Shaping a Minibinder Against a DUF6036 Protein from Oscillochloris

The starting design was a 63-residue helical minibinder that laid its first two helices against a largely helical face of a DUF6036 domain-containing protein from Oscillochloris.

Target sequence: MVQALTRLGALAADQGHTLTLIVVGGAALVLRYQARLSTQDVDAFFVTPPERRETRAWATVVARELGLPADWLNDGAKGFMQGMSYGPLLLDAPGIKVYQISAEQLLAMKLSAWRSQQDIDDATTVLVDLVAQYRTKDDLWIAVAPYTTALKAQYAFEELWERLYGNSNDNFNHDS

Starting binder: SERSEAQARAIRELARHMRKNGRSPKFIERILRMLLKHYKRKGASPEVINAAIREIEEVKRSQ

This is the structural model for those sequences.
């Protein structure tokens, strides 16, 4: 994965471009934690260049050179993203910068999907990661809301919060 | 660290709220085990890992 993204950056640099990618899912785990996952694909939002056809053309060259699937780099997540967030920087090489999406945006995306127990479990994990950084339910929602316009996501957030914390909207620091 | 202490406290507070909210021991244990797996995968500090383990033990002991 790192080799493929580094080569992609070199191709972009040869054309005078610097790619910026925001990645989600298994790719972020591999890049950040060196996790051993079965995934070989990178699900990303392409920030620069604006023309996705160029980035896909370079990705095709990389796939051929490294023996990867033709669709190893995809932008399927773009349909579920509202706005852009720059979480942890995962890779910085000539011609490429790769970020993870923020936890707030990830939570918004999971709440917007809200189709399965896996979506609920993923949202729960992300929410618990975030809750230590926010004083109240309302503060957390204010941070998440910019990344979704779906009423479904707001209802899912309220349901998830009630399931975990009940009707408490108060800060967690008072009860220590 | 300060971050590890905040995460451990967040786990303990979550377990406390789920108990107060009347969630079944089975539900609480499932959530806590999911979090334990998540934090182990992230390489969280022993403080965070142990907080999750202790809350799981508390749920099992209360049955």
């Amino acid at each position: 994965m790192v080799q493929a993204l580094t080569r992609l950056g070199a191709l972009a640099a040869d054309q005078g471009h610097t790619l910026t990618l925001i990645v989600v899912g298994g790719a972020a785990l591999v890049l950040r934690y060196q996790a051993r996952l079965s995934t070989q694909d990178v699900d990303a939002f392409f920030v620069t260049p604006p023309e996705r056809r160029e980035t896909r053309a370079w990705a095709t060259v990389v796939a051929r050179e490294l023996g990867l699937p033709a669709d190893w780099l995809n932008d399927g997540a773009k349909g579920f993203m509202q706005g852009m967030s720059y979480g942890p920087l995962l890779l910085d090489a000539p011609g490429i910068k790769v970020y993870q999406i923020s936890a707030e945006q990830l939570l918004a995306m999971k709440l917007s999907a809200w189709r399965s127990q896996q979506d609920i479990d993923d949202a729960t994990t992300v929410l618990v990661d975030l809750v230590a950084q926010y004083r109240t339910k309302d503060d957390l929602w204010i941070a998440v809301a910019p990344y979704t316009t779906a009423l479904k996501a707001q209802y899912a957030f309220e349901e998830l919060w009630e399931r975990l914390y009940g009707n408490s909207n108060d800060n967690f620091n008072h009860d220590s | 660290s300060e971050r590890s202490e905040a995460q451990a406290r967040a786990i303990r507070e979550l377990a406390r709220h789920m108990r107060k909210n009347g969630r079944s021991p089975k539900f609480i244990e499932r959530i806590l085990r999911m979090l334990l797996k998540h934090y182990k995968r992230k390489g969280a500090s022993p403080e965070v890992i142990n907080a999750a383990i202790r809350e799981i033990e508390e749920v099992k002991r209360s049955q």

On the binder's first helix, L14, H17 and M18 covered a nonpolar patch formed by target V128, L164 and Y165. The second helix followed an acidic stretch, with binder R30 paired to target D121 and binder H38, Y39 and K42 gathered around target D129. All structures and effects described here came from computation, not from experiment. Each mutant was built on and compared with the best design so far, called the template.

The first mutant was R23→Y/F27→L. Both original residues rested on target R163, and binder R23 also hydrogen-bonded to its backbone. Predicted binding was sharply reduced, and no reliable binding arrangement emerged. Losing the hydrogen bond, the aromatic ring or both may have loosened this end of the interface.

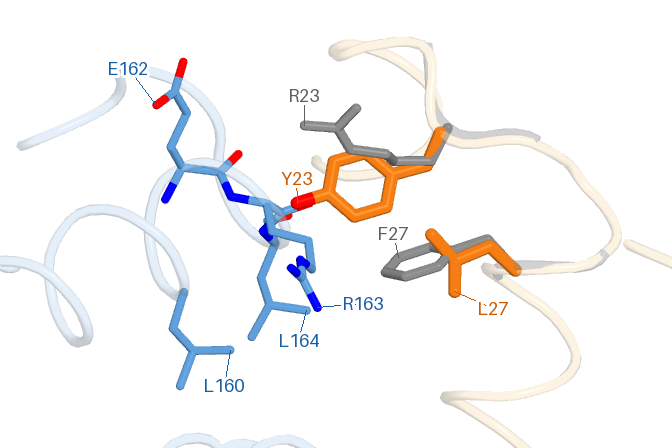
R23→Y/F27→L near target R163 and L164, with old side chains in gray, new ones in orange and target residues in blue. Dashes in these pictures mark polar contacts in a single prediction; some don't hold up in repeat predictions, and the text doesn't count them.

In H17→Q/K42→R, the histidine had lain against target Y165, while the lysine had touched target Y33 and formed a salt bridge with D129. This mutant was predicted to bind better and became the template. Binder R42 kept the lysine's contacts, and Q17 reached target F172 as well as Y165, although binder F27 and Y39 lost some packing. The flexible glutamine may have fitted the aromatic pair better, but its effect could not be separated from the arginine's.

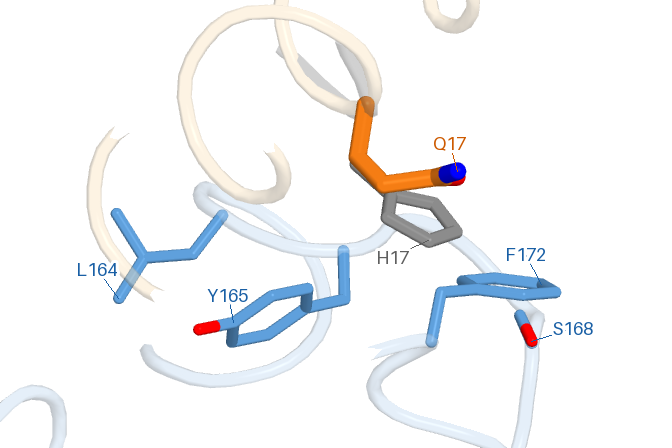
H17→Q beside target Y165 and F172.

M18→Q/R30→H replaced a methionine that touched target L164 and an arginine that lay along target Q117 and paired with D121. The result was a large predicted loss, with no dependable pose. Glutamine is a polar partner for leucine, and the shorter, mostly neutral histidine is a weak substitute in a salt bridge, so either could have been responsible.

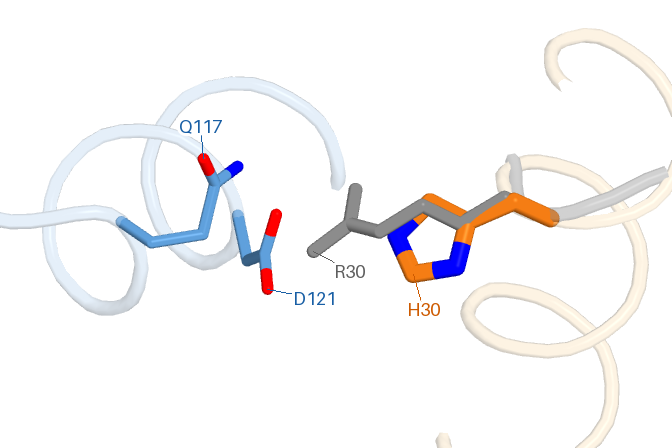
R30→H near target Q117 and D121.

M34→G/R42→Y altered residues that had contacted target D121 and T124, and target Y33 and D129, respectively. The mutant was predicted to bind far worse and could not be placed with confidence. Glycine removes side-chain packing and destabilizes helices, which made it a plausible cause, though the bulky tyrosine may have contributed.

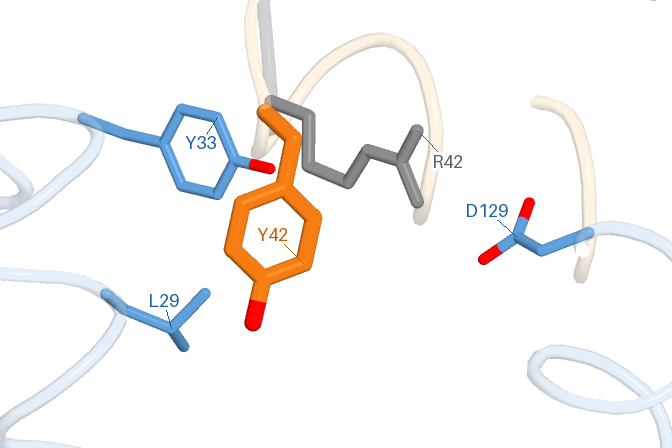
R42→Y near target L29, Y33 and D129.

E13→V/R42→L exchanged two charged residues for nonpolar ones. The glutamate had leaned on target F172, and the arginine still held target Y33 and D129. Predicted binding was improved, and both changes were carried forward. Binder V13 and L42 kept the contacts with the aromatic rings, and binder F27 returned to target R163. The salt bridge to D129 was evidently dispensable in this combination, perhaps because nonpolar side chains suited the rings better.

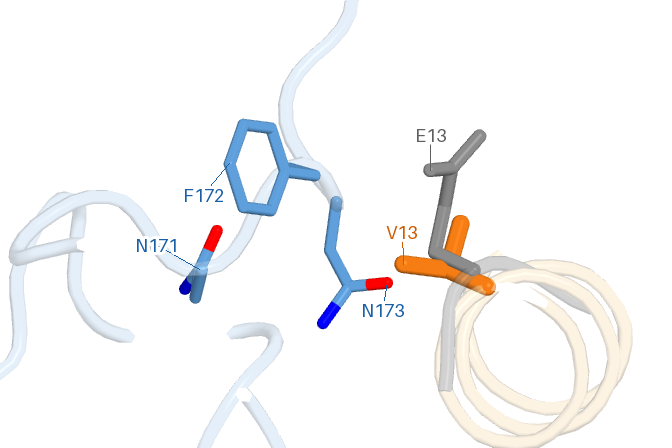
E13→V beside target N171, F172 and N173.

In M34→F/L42→M, the outgoing methionine had sat on target D121 and T124, and the leucine on target Y33. Predicted binding fell steeply, leaving no credible pose. A rigid ring may not have fitted where methionine could bend, but the change at position 42 confounded that reading.

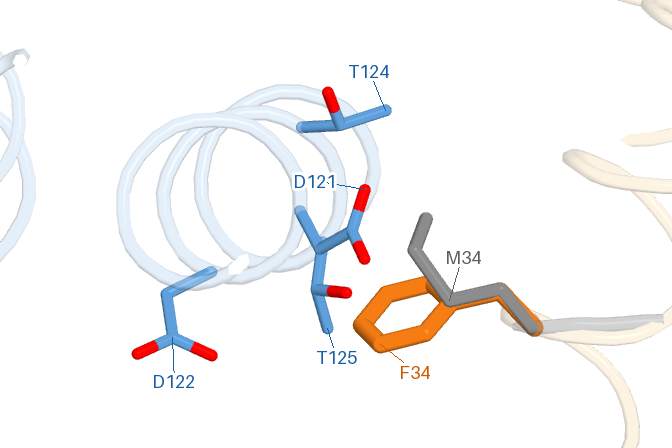
M34→F near target D121, T124 and T125.

L14→V/H38→N shortened a leucine that touched target L164 and Y165 and replaced a histidine that lay on target T125 and hydrogen-bonded to D129. A predicted gain followed, making this the new template. The binder shifted, with V14 contacting target V128, L164 and Y165, and N38 hydrogen-bonding to target Q118, D122 and T125. Binder R3, Q7 and A10 gained contacts with target R32, Y33 and V128, respectively, while binder R30 lost its salt bridge and L35 left target V128. The smaller side chains probably allowed a closer fit, with the asparagine amide serving as both donor and acceptor.

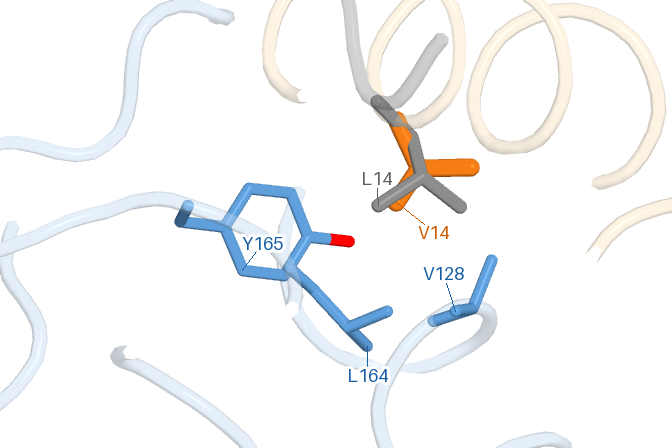
L14→V among target V128, L164 and Y165.

A10→V/F27→I put β-branched residues in place of an alanine facing target V128 and a phenylalanine lying on target R163. The model predicted much weaker binding and found no convincing pose. Valine may have crowded a tight contact, while isoleucine lacked the flat ring that can lie along an arginine.

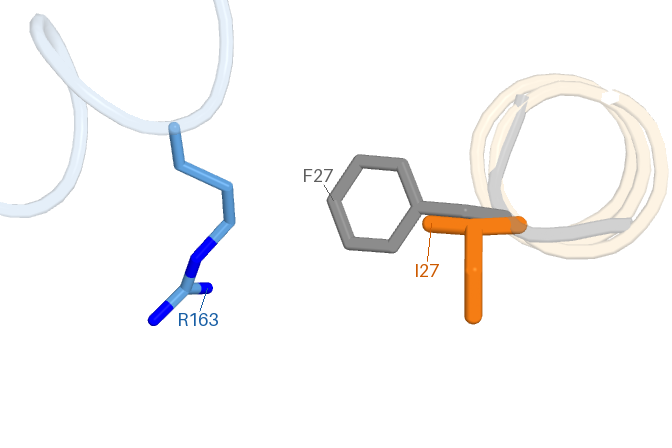
F27→I near target R163.

M18→W/M34→Y enlarged the methionines that touched target L164 and target D121 and T124, respectively. Predicted binding was greatly reduced. The binder adopted a different pose, with W18 at target D121 and T125 and Y34 at target R32 and Y33. The rings were probably too large for the original sites, and their new contacts did not compensate.

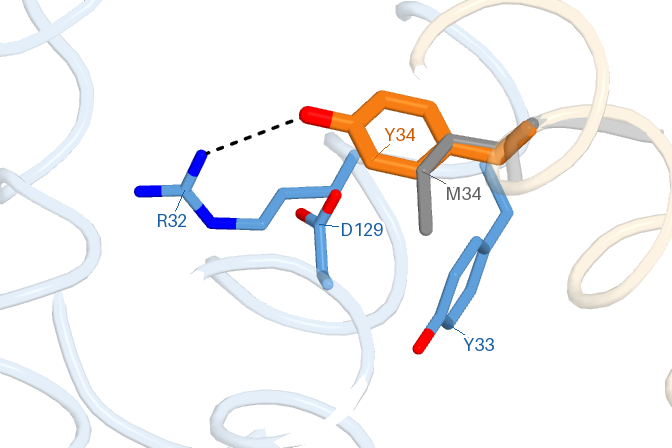
M34→Y with target R32, Y33 and D129.

In Q7→E/G43→Q, the original glutamine had hydrogen-bonded to the backbone of target R32 and rested on Y33, whereas the loop glycine only grazed target Y33 and Q34. This mutant also scored a large predicted loss, without a reliable pose. Glutamate cannot donate a hydrogen bond as glutamine does, and the loop may have needed glycine's backbone freedom.

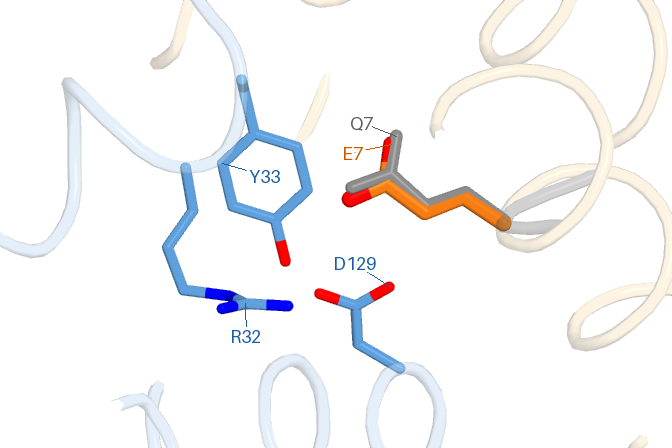
Q7→E near target R32, Y33 and D129.

R3→Y/R41→S removed one arginine that hydrogen-bonded to the backbone of target L31 and R32 and another that formed a salt bridge with target D122. Much poorer binding was predicted. In a different pose, binder Y3 met target F172 and S41 had no stable partner. The arginines had probably helped fix the binder's orientation.

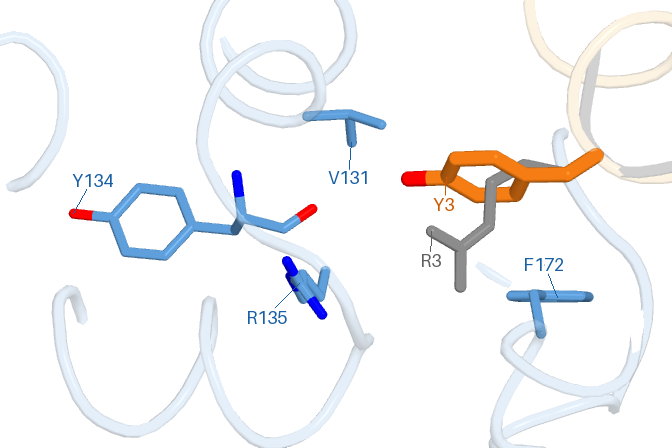
R3→Y with target Y134, R135 and F172.

N38→R/Y39→I changed the asparagine bonded to target Q118, D122 and T125 and the tyrosine resting on target Y33 and T125. Predicted binding dropped substantially. The pose shifted, and binder R38 formed a salt bridge with target D122 while binder R41 lost its own. I39 retained only target Y33. The new ion pair thus seemed merely to replace an existing one, at the cost of hydrogen bonds and packing.

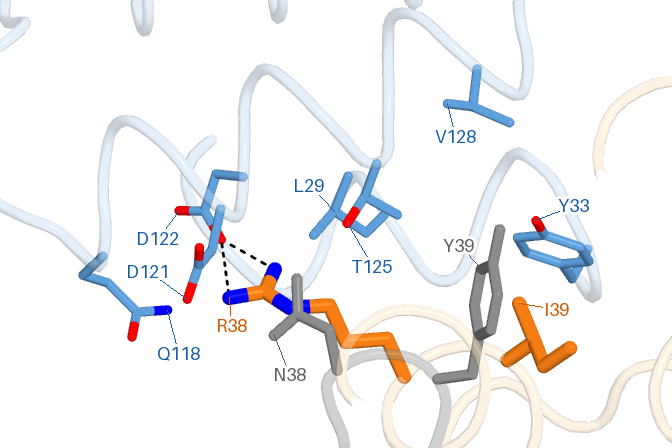
N38→R/Y39→I near target Y33, Q118, D122 and T125.

R3→E/L35→H replaced the arginine bonded to the backbone of target L31 and R32 and a leucine touching target T125. The predicted loss was large, and the binder had no well-defined placement. Glutamate cannot donate to backbone carbonyls, and histidine may have been too polar for the leucine's site.

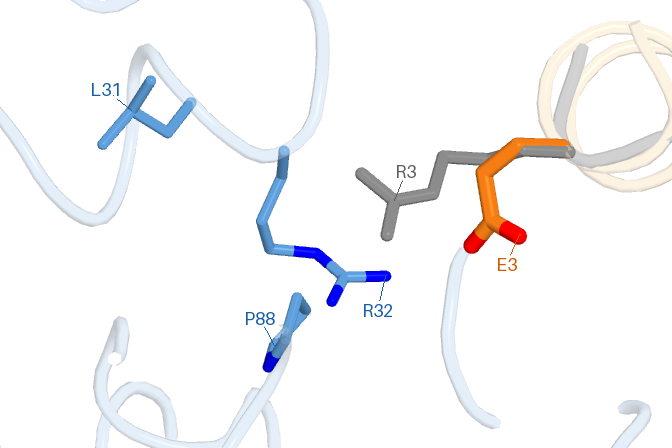
R3→E near target L31, R32 and P88.

In Q7→M/V13→K, the glutamine had engaged target R32 and Y33, while the valine no longer had a steady target contact. Predicted binding was reduced, though not drastically. Binder M7 touched both target residues but lost the backbone hydrogen bond, a likely cost, and K13 found no lasting partner. Binder M18 and N21 gained packing on target Y165 and L35 on target V128, but V14 left target L164.

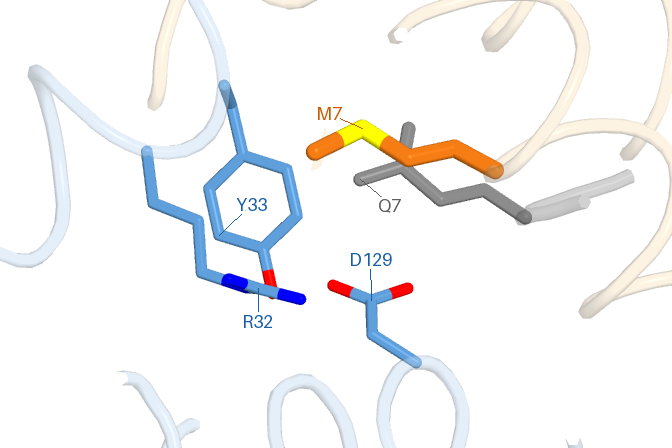
Q7→M beside target R32 and Y33.

L35→I/Y39→I altered two residues that rested on target T125, the tyrosine also touching target Y33. The mutant was predicted to bind far worse, with no trustworthy pose. Y39→I had now appeared in two large losses, which suggested a role for the ring, although it was never tested alone.

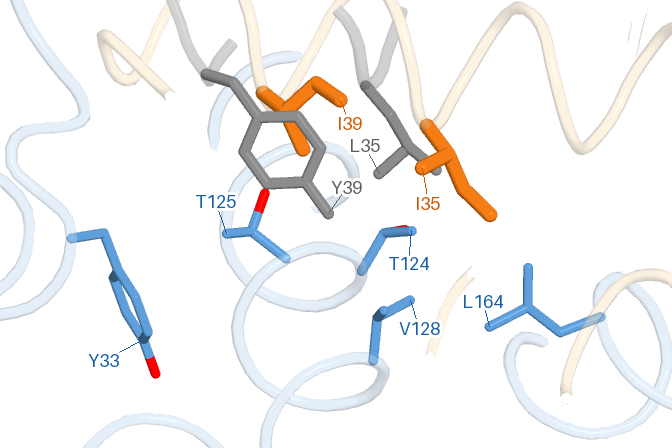
L35→I/Y39→I near target Y33, T125 and V128.

L42→I/S45→D changed a leucine nestled against target L29, V30 and Y33, with a backbone hydrogen bond to Q34, and a loop serine lacking a steady contact. A large predicted loss resulted. The pose shifted, taking binder I42 to target A132 and N173, moving L35 onto target V128 and separating V14 from target L164. Isoleucine's branching may have fitted the leucine's site poorly. Binder D45 made no stable contact, but an effect of its charge could not be excluded.

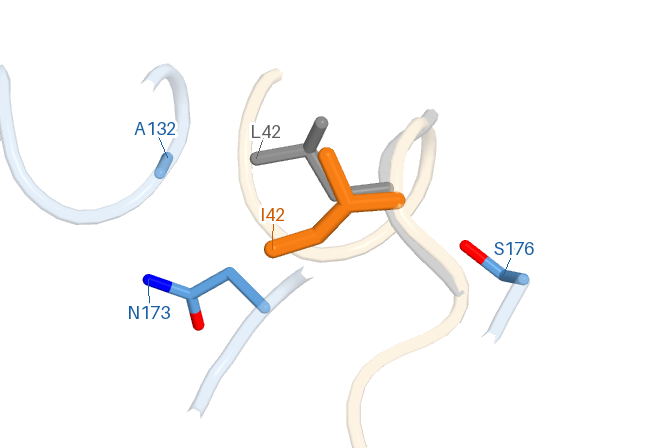
L42→I with target A132, N173 and S176.

V14→K/Q17→L replaced the valine on target V128, L164 and Y165 and the glutamine on target Y165 and F172. Predicted binding was strongly reduced. The binder took a different pose, in which K14 paired with target D129 and L17 only brushed target A132 and Q133. The nonpolar patch probably could not accommodate a charge.

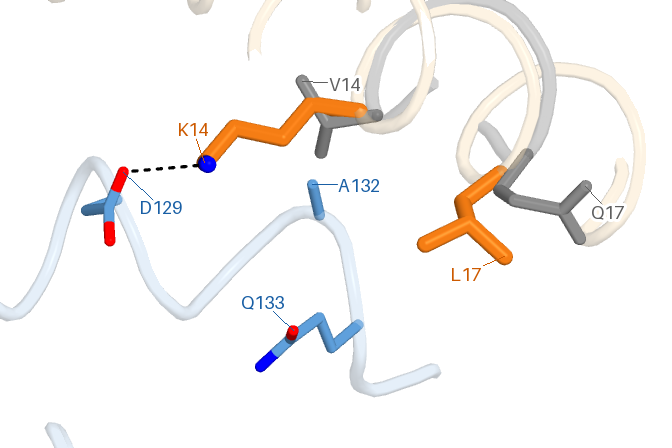
V14→K/Q17→L with target D129, A132 and Q133.

The best design overall was therefore the template carrying E13→V/L14→V/H17→Q/H38→N/K42→L. It was predicted to bind far better than the starting design, with a confidently modelled interface.

Final binder: SERSEAQARAIRVVARQMRKNGRSPKFIERILRMLLKNYKRLGASPEVINAAIREIEEVKRSQ

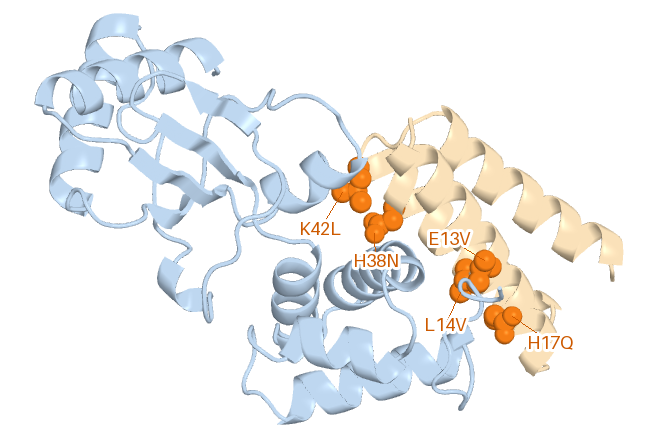
The whole final complex, with the target in pale blue, the binder in pale orange and side chains that differ from the start as orange spheres.

Because changes always came in pairs, the preferences at single positions remained inferences. The predictions favored compact or flexible nonpolar side chains over target V128, L164 and Y165, supplied by binder A10, V14, M18 and I31, with Q17 reaching target Y165 and F172. At target Y33, they favored binder Y39 and a leucine at 42, which also covered target L29 and V30. Between these patches, binder M34 and L35 provided packing, the small amide of N38 bonded to target Q118, D122 and T125, and R41 paired with target D122. The edges were held by hydrogen bonds from binder R3, Q7, N21 and R23 to the target backbone, with binder F27 lying on target R163.

The predictions disfavored mutants that put rings at binder positions 18 or 34, glycine at 34, a charge at 14 or isoleucine at 27, 35, 39 or 42, as well as those that removed the hydrogen-bond donors at 3, 7 or 23. Although the target face was acidic, a close fit and well-placed hydrogen bonds appeared to matter more than added salt bridges.